User: The target is the ketosteroid isomerase-like protein from Kitasatospora kifunensis.

Target sequence: MVNLSADELADLHAEDAVYEFPLLTPGRPERYRNQAEIRQGFGAAWAAAPVRVEEIRSVVVHETTDPEVIVAEQQAFATITGTSRSFTLPFLLVMRVRDGRIVHVRDYADALRGAFELGRLAVVVDSLTASR

Starting minibinder sequence: MDRTRRDRRDRDRDRRDRREARRRAKKALVRFLALMTLLYFRAYWDDGDDLPDELTFEKLEKFFEKAFGLDDDDD

This is the structural model for those sequences.
């Protein structure tokens, strides 16, 4: 099956766009270094996700003194697949857009809440402590 | 005097260019958020790539555009 949503998401970015996860986000690299890595990374995340995002809500957009740069705060409201259990996951984006394409993103997701709601805290702790 | 008029015209163009850049950044964000919603929906909605009639990329895009004040309805 072709992952059209991940392809379309990657196509919003410039070929040399950088997508970063500045907070510790287990299971993800610190950054994707170009559009191809963004495509692969989001495609893999989509294939592995045990949730359905119902809504993106509580969107607040802040302009900055650089007109190419915006800051967006929002919450993903998601339902865990196969259950009636839902949770919210707040995230903040710092996004630079140039020539109609995204060239840089810093994605500040609440990965700890995500891991907790999905029952993955022990796995994450084991992963991080094994590397010490 | 000519320099003063040229300077004012340059500042007005710069302000217009900055406003348009901000508008384009907001539109890119709208598309990003809409696709993030669809990304997870397609993973779990069906095997045949069908989406519910009420949840399409175009409807999500329009929703976020209206929420950000980016719709282009002129009177």
């Amino acid at each position: 099956m072709v992952n059209l949503s991940a392809d379309e998401l990657a196509d919003l970015h410039a070929e040399d766009a950088v997508y970063e996860f500045p907070l510790l986000t287990p299971g993800r690299p610190e950054r994707y270094r170009n559009q191809a890595e963004i495509r692969q990374g989001f495609g893999a995340a989509w294939a592995a996700a045990p949730v359905r995002v119902e809504e993106i809500r509580s969107v607040v957009v802040h302009e900055t003194t650089d007109p190419e740069v915006i800051v967006a705060e929002q919450q993903a409201f998601a339902t865990i697949t196969g259950t009636s259990r839902s949770f919210t996951l707040p995230f903040l984006l710092v996004m630079r857009v140039r020539d109609g394409r995204i060239v840089h993103v810093r994605d500040y997701a609440d990965a700890l809440r995500g891991a907790f709601e999905l029952g993955r805290l022990a796995v994450v702790v084991d992963s991080l402590t094994a590397s010490r | 005097m000519d320099r003063t008029r040229r300077d004012r015209r340059d500042r007005d163009r710069d302000r217009r260019d900055r406003r348009e850049a901000r508008r384009r950044a907001k539109k890119a964000l709208v598309r990003f958020l809409a696709l993030m919603t669809l990304l997870y929906f397609r993973a779990y909605w069906d095997d045949g790539d069908d989406l519910p009639d009420e949840l399409t990329f175009e409807k999500l895009e329009k929703f976020f555009e209206k929420a950000f004040g980016l719709d282009d309805d002129d009177d």

Advisor: All structures and binding outcomes here come from computational prediction, not from measurement.

User: The first candidate makes the edit F41N in the binder's first helix, where Phe41 rests against the target's Arg52. What happens?

Advisor: Predicted affinity increases greatly. Asn41 still lies against Arg52 and adds a hydrogen bond to the backbone of the target's Val53. This exposed strand probably favors a polar partner, and a phenyl ring cannot supply that bond. The candidate becomes the parent sequence.

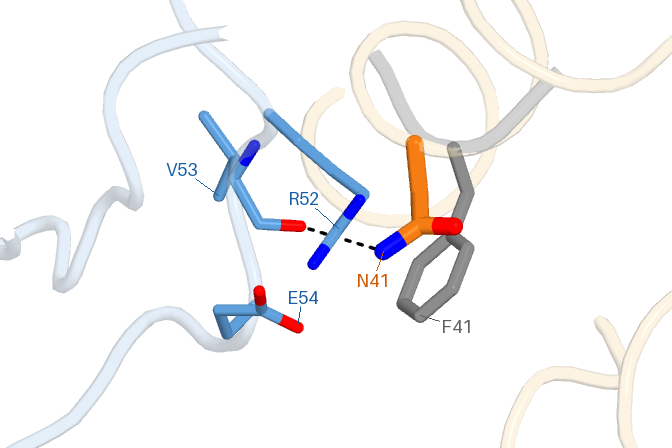
F41N beside target Arg52, Val53 and Glu54, with the old side chain gray, the new one orange and target residues blue. Each close-up shows one of several predicted models, with close polar atoms joined by dashes; a bond that most other predictions lack is treated as absent in the text.

User: What about R22L with A25I, also in the first helix? Arg22 forms a salt bridge with the target's Glu63, bonds to its Thr64 backbone and touches Pro67. Ala25 sits against target Ile70 and Val97.

Advisor: The pair is predicted to diminish binding, so the parent stays. Leu22 merely touches Glu63, while Ile25 extends to target Glu68 and Val69. The binder's Arg18 also leaves Pro67. Losing arginine's polar bonds may outweigh the added packing, though either edit could be responsible.

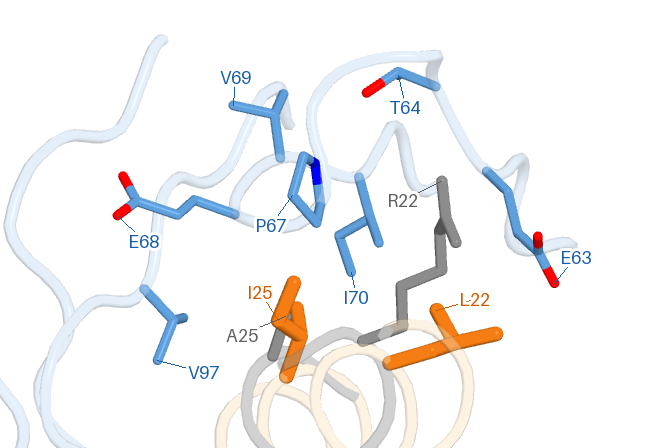
R22L and A25I near target Glu63, Thr64, Pro67, Ile70 and Val97.

User: Suppose A25L comes with Y44D. Ala25 meets target Ile70 and Val97, and Tyr44, in the loop after the first helix, meets target Arg52 and Thr81.

Advisor: That is predicted to be severely damaging, and both edits are dropped. Leu25 adds target Glu68 and Val69, but Asp44 has no stable partner, and the binder's Leu33 loses target Ile56 and Val59. Extra bulk may displace the helix, the loop may miss its aromatic ring, or both.

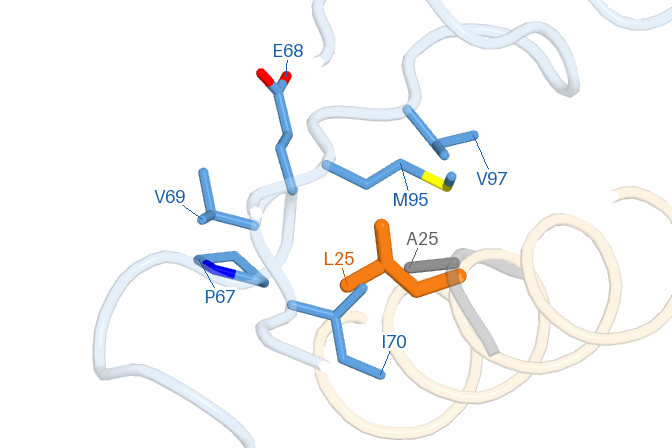
A25L among target Glu68, Val69, Ile70 and Val97.

User: How does D49N fare? The binder's Asp49 is a loop residue with no lasting target contact.

Advisor: It is predicted to be tolerated, without a gain, and the parent is unchanged. Asn49 stays clear of the target too, which probably explains why removing the charge matters little.

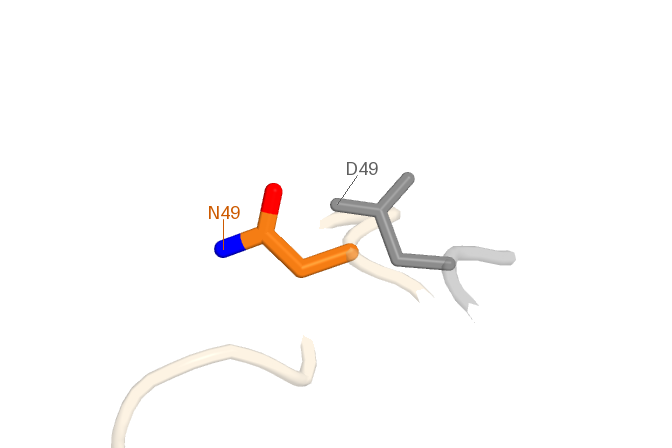
D49N, with the old binder overlaid on the new pose and no target residue near enough to draw.

User: Next is M36L with A43P. Met36, in the first helix, touches the target's Leu9 and Phe42, and Ala43, in the loop, touches its Trp46.

Advisor: Together they are predicted to boost binding, and both enter the parent sequence. Leu36 nestles against target Phe42, Ile56 and Phe91, while Pro43 only grazes Met1 and Trp46. The binder's Phe32 also reaches Phe42. Branched leucine may fit this hydrophobic patch better, and proline may stiffen the loop, but their contributions cannot be separated.

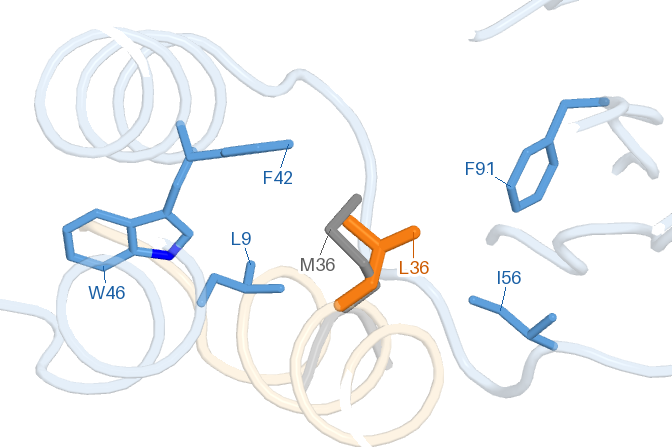
M36L among target Leu9, Phe42, Trp46, Ile56 and Phe91.

User: And L39M, near the end of the first helix? Leu39 contacts target Asn3, Ser5, Ala6, Leu9, Phe42 and Trp46, and its backbone hydrogen-bonds to Asn3 and Trp46.

Advisor: Predicted affinity holds steady, so Leu39 remains. Met39 preserves the backbone bonds and the packing on Ala6, Leu9, Phe42 and Trp46. Either nonpolar side chain seems able to fill this space.

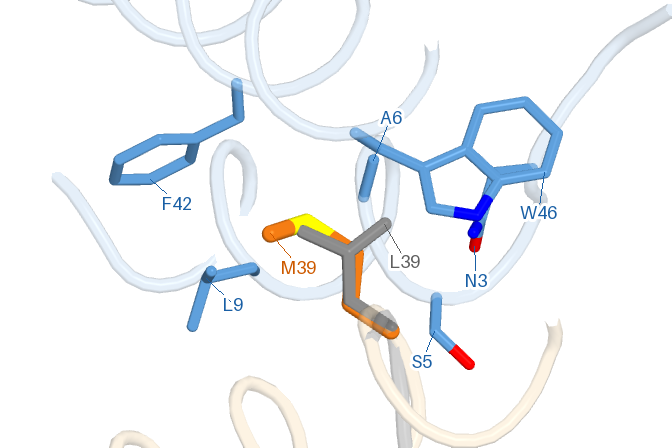
L39M with target Asn3, Ala6, Leu9, Phe42 and Trp46.

User: What does D47N do? Asp47, in the binder's loop, has no consistent partner on the target.

Advisor: The edit is predicted to be neutral and is not kept. Asn47 reaches the target's Met1, but a contact with a chain end, which is often mobile, probably adds little.

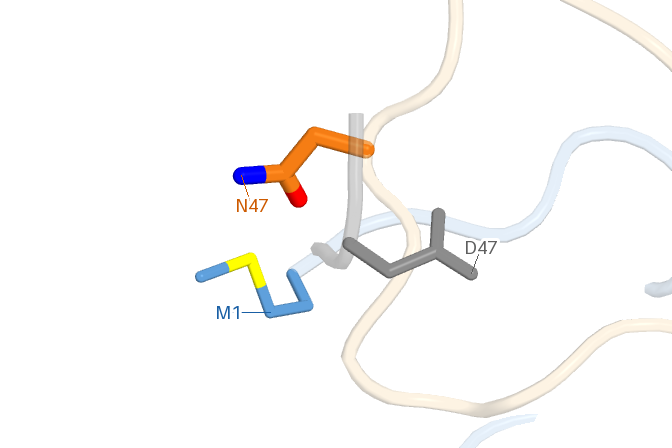
D47N near target Met1, with the old binder overlaid on the new pose.

User: What about R24Q in the first helix, where Arg24 just brushes the target's Val97 and Gly100?

Advisor: Binding is predicted to stay about the same, and so does the parent. Gln24 skims the same residues. Arginine has no salt bridge to the target here, so its charge appears dispensable.

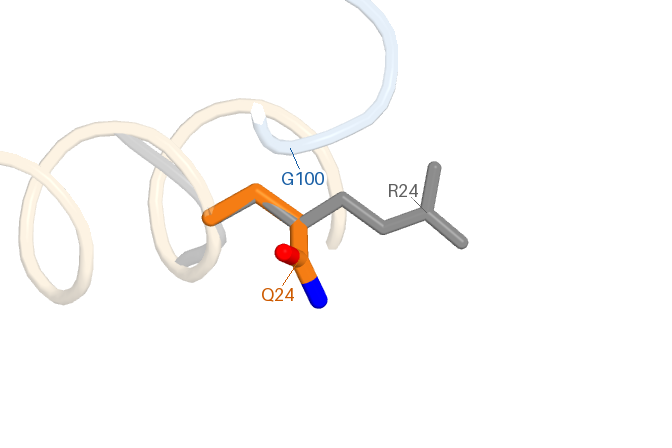
R24Q near target Gly100.

User: Another candidate pairs A25L with R42D. Ala25 lies against target Ile70 and Val97, and the backbone of Arg42, in the loop, hydrogen-bonds to target Trp46.

Advisor: Predicted affinity decreases sharply, and neither edit is retained. Asp42 hardly reaches Trp46. Leu25 again adds target Glu68 and Val69, while the binder's Leu29 loses Val61 and Ile70, and its Leu33 loses Val59. Every candidate so far that enlarges Ala25 fares worse, suggesting that bulk there pries the helix away. Each carries a second edit, however, and here the charge reversal could also matter.

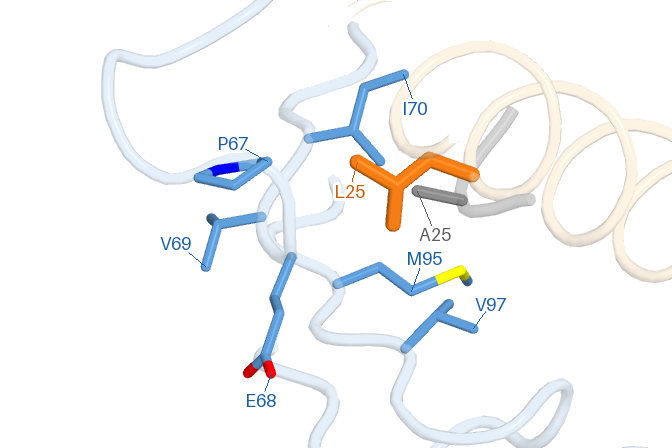
A25L beside target Pro67, Glu68, Val69, Ile70 and Val97.

User: How about L33K? Leu33, in the first helix, rests on the target's Ile56, Val59 and Gln74.

Advisor: It is predicted to be highly damaging, and Leu33 stays. The complex has no reliable predicted arrangement, so lysine's contacts cannot be described. A likely cause is the cost of burying a charge against the nonpolar Ile56 and Val59.

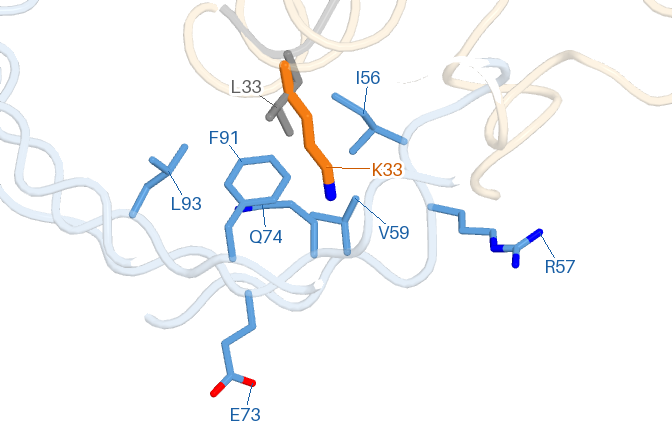
L33K overlaid on the earlier design's pose, near target Ile56, Val59, Gln74 and Phe91.

User: L35K makes the same substitution further along the helix, where Leu35 touches target Glu8, Leu9 and Leu12. What is the result?

Advisor: This one is predicted to be tolerated, though with no advantage over the parent, which stands. Lys35 keeps those contacts and forms a salt bridge with Glu8. Its hydrocarbon stem can probably stand in for leucine while its charged tip finds an acidic partner, something the patch around Leu33 may not allow.

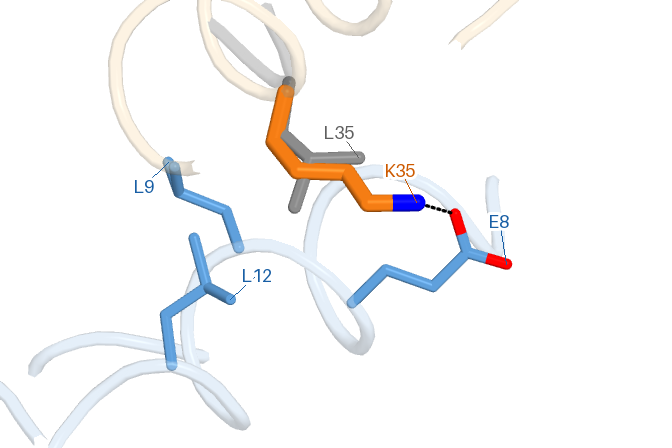
L35K against target Glu8, Leu9 and Leu12.

User: What happens with L36S and P43L? Leu36 sits against target Phe42, Ile56 and Phe91, and Pro43 lightly touches target Met1 and Trp46.

Advisor: They are predicted to diminish binding greatly and are discarded. Leu43 leans on Trp46, but Ser36 leaves its hydrophobic partners and only grazes target Leu9. The binder's Leu33 also loses Val59 and Gln74. Small, polar serine probably leaves a gap that methionine or leucine fills, although removing proline may contribute.

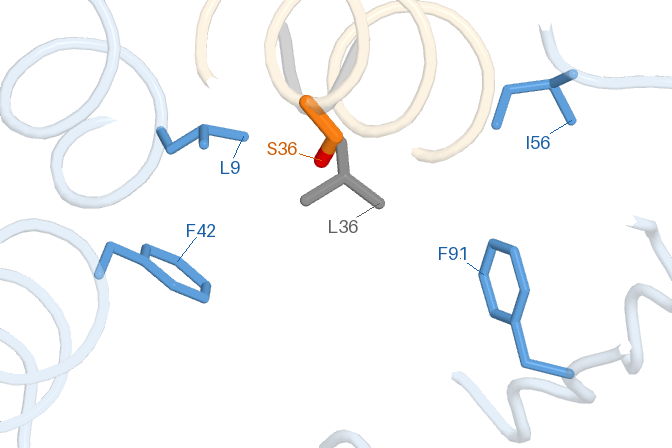
L36S with target Leu9, Phe42, Ile56 and Phe91.

User: And A28V? Ala28, in the first helix, contacts the target's Val97.

Advisor: Predicted affinity barely moves, so the parent keeps alanine. Val28 reaches target Gly100 and Ile102 as well as Val97. There seems to be room for a slightly larger residue, but the contacts do not explain why filling it brings no gain.

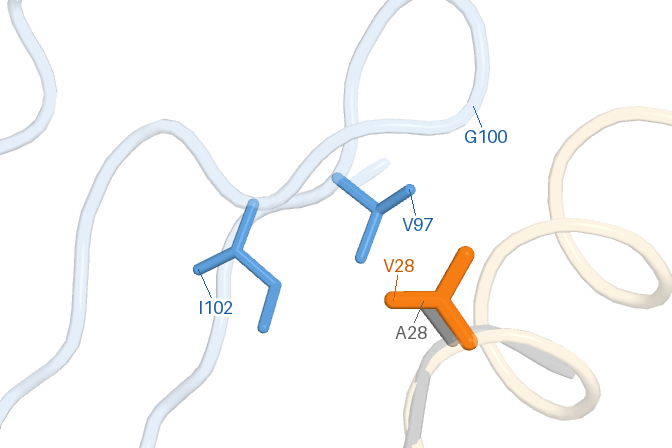
A28V next to target Val97, Gly100 and Ile102.

User: What about Y44F? In the current parent, the loop's Tyr44 lies against target Met1, Trp46 and Ala47.

Advisor: The swap is predicted to be tolerated, with no benefit, and is not carried forward. Phe44 retains Trp46 and Ala47 but loses Met1. The hydroxyl therefore looks unnecessary, and the ring probably provides the useful packing.

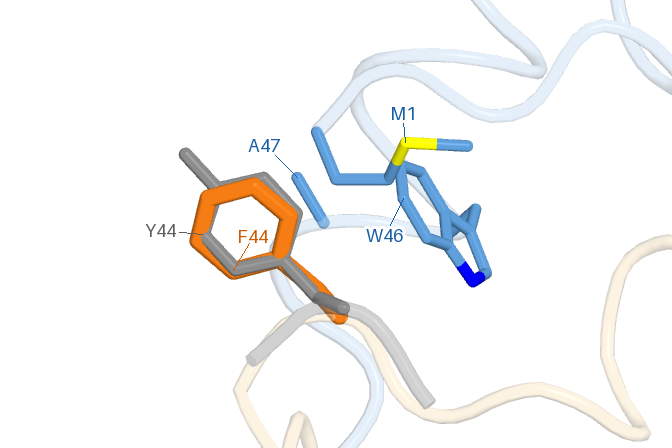
Y44F near target Met1, Trp46 and Ala47.

User: How does K26R compare? Lys26, in the first helix, forms a salt bridge with the target's Glu63.

Advisor: Predicted binding is essentially unchanged, and Lys26 remains. Arg26 maintains the salt bridge and also touches target Ile70. Either positive side chain appears to satisfy Glu63.

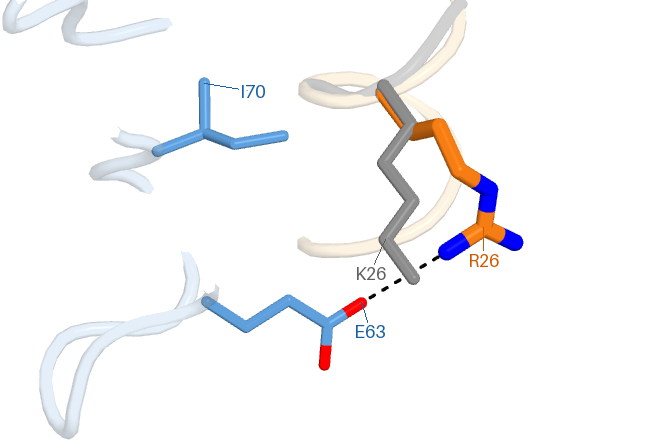
K26R with target Glu63 and Ile70.

User: What does N41H do? Asn41 now hydrogen-bonds to target Arg52 and to the backbone of Val53.

Advisor: It is predicted to be neutral, so asparagine stays. His41 preserves those bonds and also rests against Arg52. Since histidine is a ring too, phenylalanine's drawback was probably its inability to hydrogen-bond more than its shape.

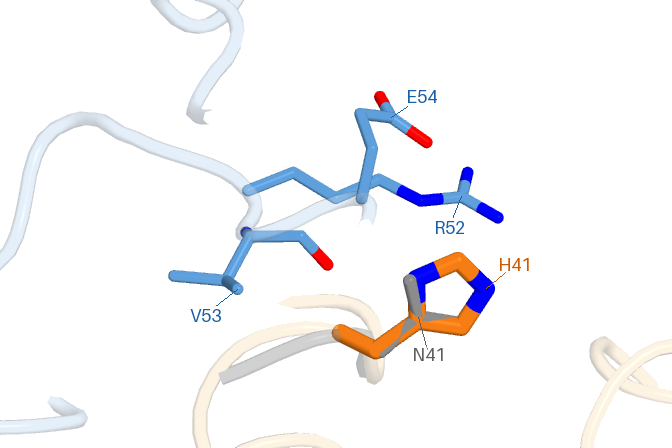
N41H beside target Arg52, Val53 and Glu54.

User: Next is F68V, in the binder's second helix, where Phe68 contacts the target's Val59 and Val61.

Advisor: The edit is predicted to be advantageous and joins the parent sequence. Val68 touches only Val61, which gains the binder's Lys26 as a neighbor and loses its Leu29. The smaller side chain may let the helices settle more comfortably, but the contacts do not clearly account for the improvement.

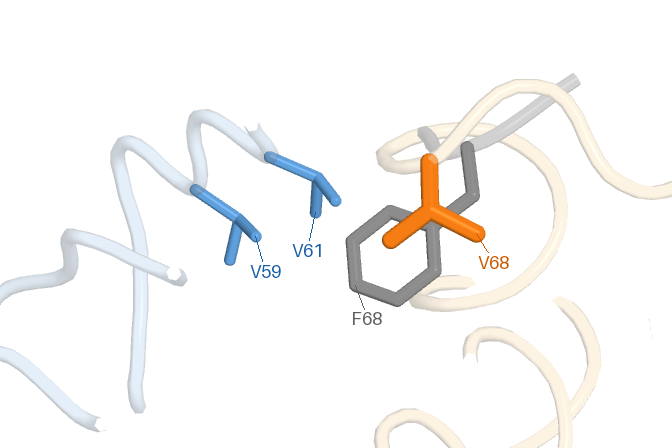
F68V against target Val59 and Val61.

User: What if L39M and D49N are combined on this parent? Leu39 touches target Asn3, Ser5, Ala6, Phe42 and Trp46, with backbone bonds to Asn3 and Trp46. Asp49 has no steady target contact.

Advisor: Predicted affinity stays level, and neither edit is adopted. Met39 keeps the backbone bonds and trades packing on Asn3 and Ser5 for Leu9, while Asn49 remains unengaged. This agrees with the neutral prediction for each edit alone.

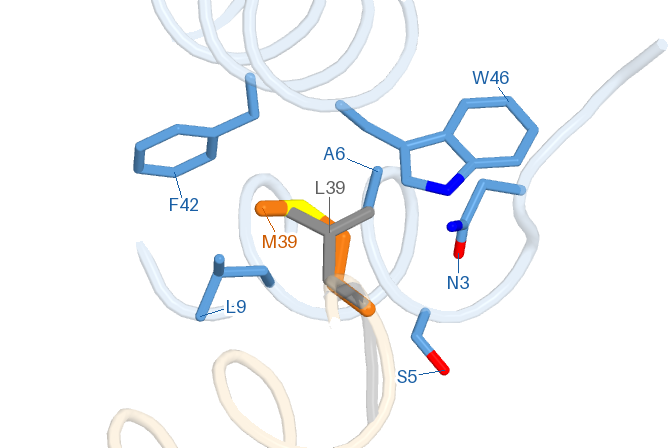
L39M among target Asn3, Ser5, Ala6, Leu9, Phe42 and Trp46.

User: Which design is best overall, and what does this target want from a binder?

Advisor: The best carries M36L, F41N, A43P and F68V. It is predicted to bind far better than the start, with a confidently modelled interface.

Final sequence: MDRTRRDRRDRDRDRRDRREARRRAKKALVRFLALLTLLYNRPYWDDGDDLPDELTFEKLEKFFEKAVGLDDDDD

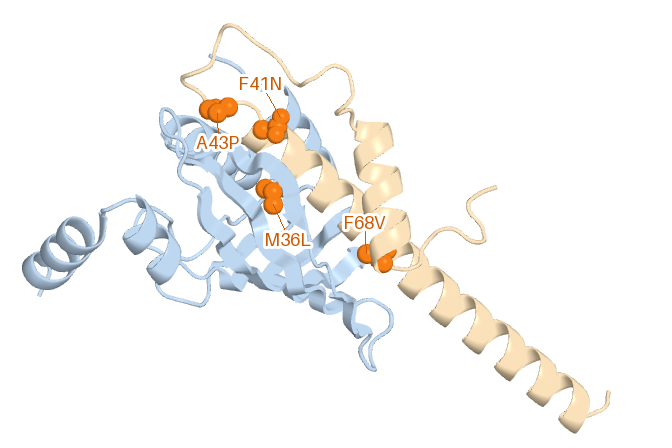
The whole final complex, with the target pale blue, the binder pale orange and side chains that differ from the start shown as orange spheres.

The predictions favor a helix with a hydrophobic face. Binder Leu29 meets target Ile70, Ala72 and Met95, and Phe32 sits among Leu9, Tyr19, Leu93 and Ile102, though neither is tested by an edit. Leucine suits position 33, against target Val59 and Gln74, and position 36, against Phe42, Ile56 and Phe91. Position 39 accepts leucine or methionine beside target Trp46. On the second helix, valine is preferred to phenylalanine at 68.

Around this core, the predictions favor matched polar groups: asparagine or histidine at binder position 41 for the target's Arg52 and Val53 backbone, and positive residues at 22 and 26 for its Glu63. In the loop, they support keeping Arg42, Pro43 and an aromatic ring at 44. The tested edits at 24, 28, 35, 47 and 49 make little difference.

The clearest thing to avoid is lysine at 33. On the less certain evidence of paired edits, the predictions also disfavor bulk at 25, leucine at 22, serine at 36, and aspartate at 42 or 44.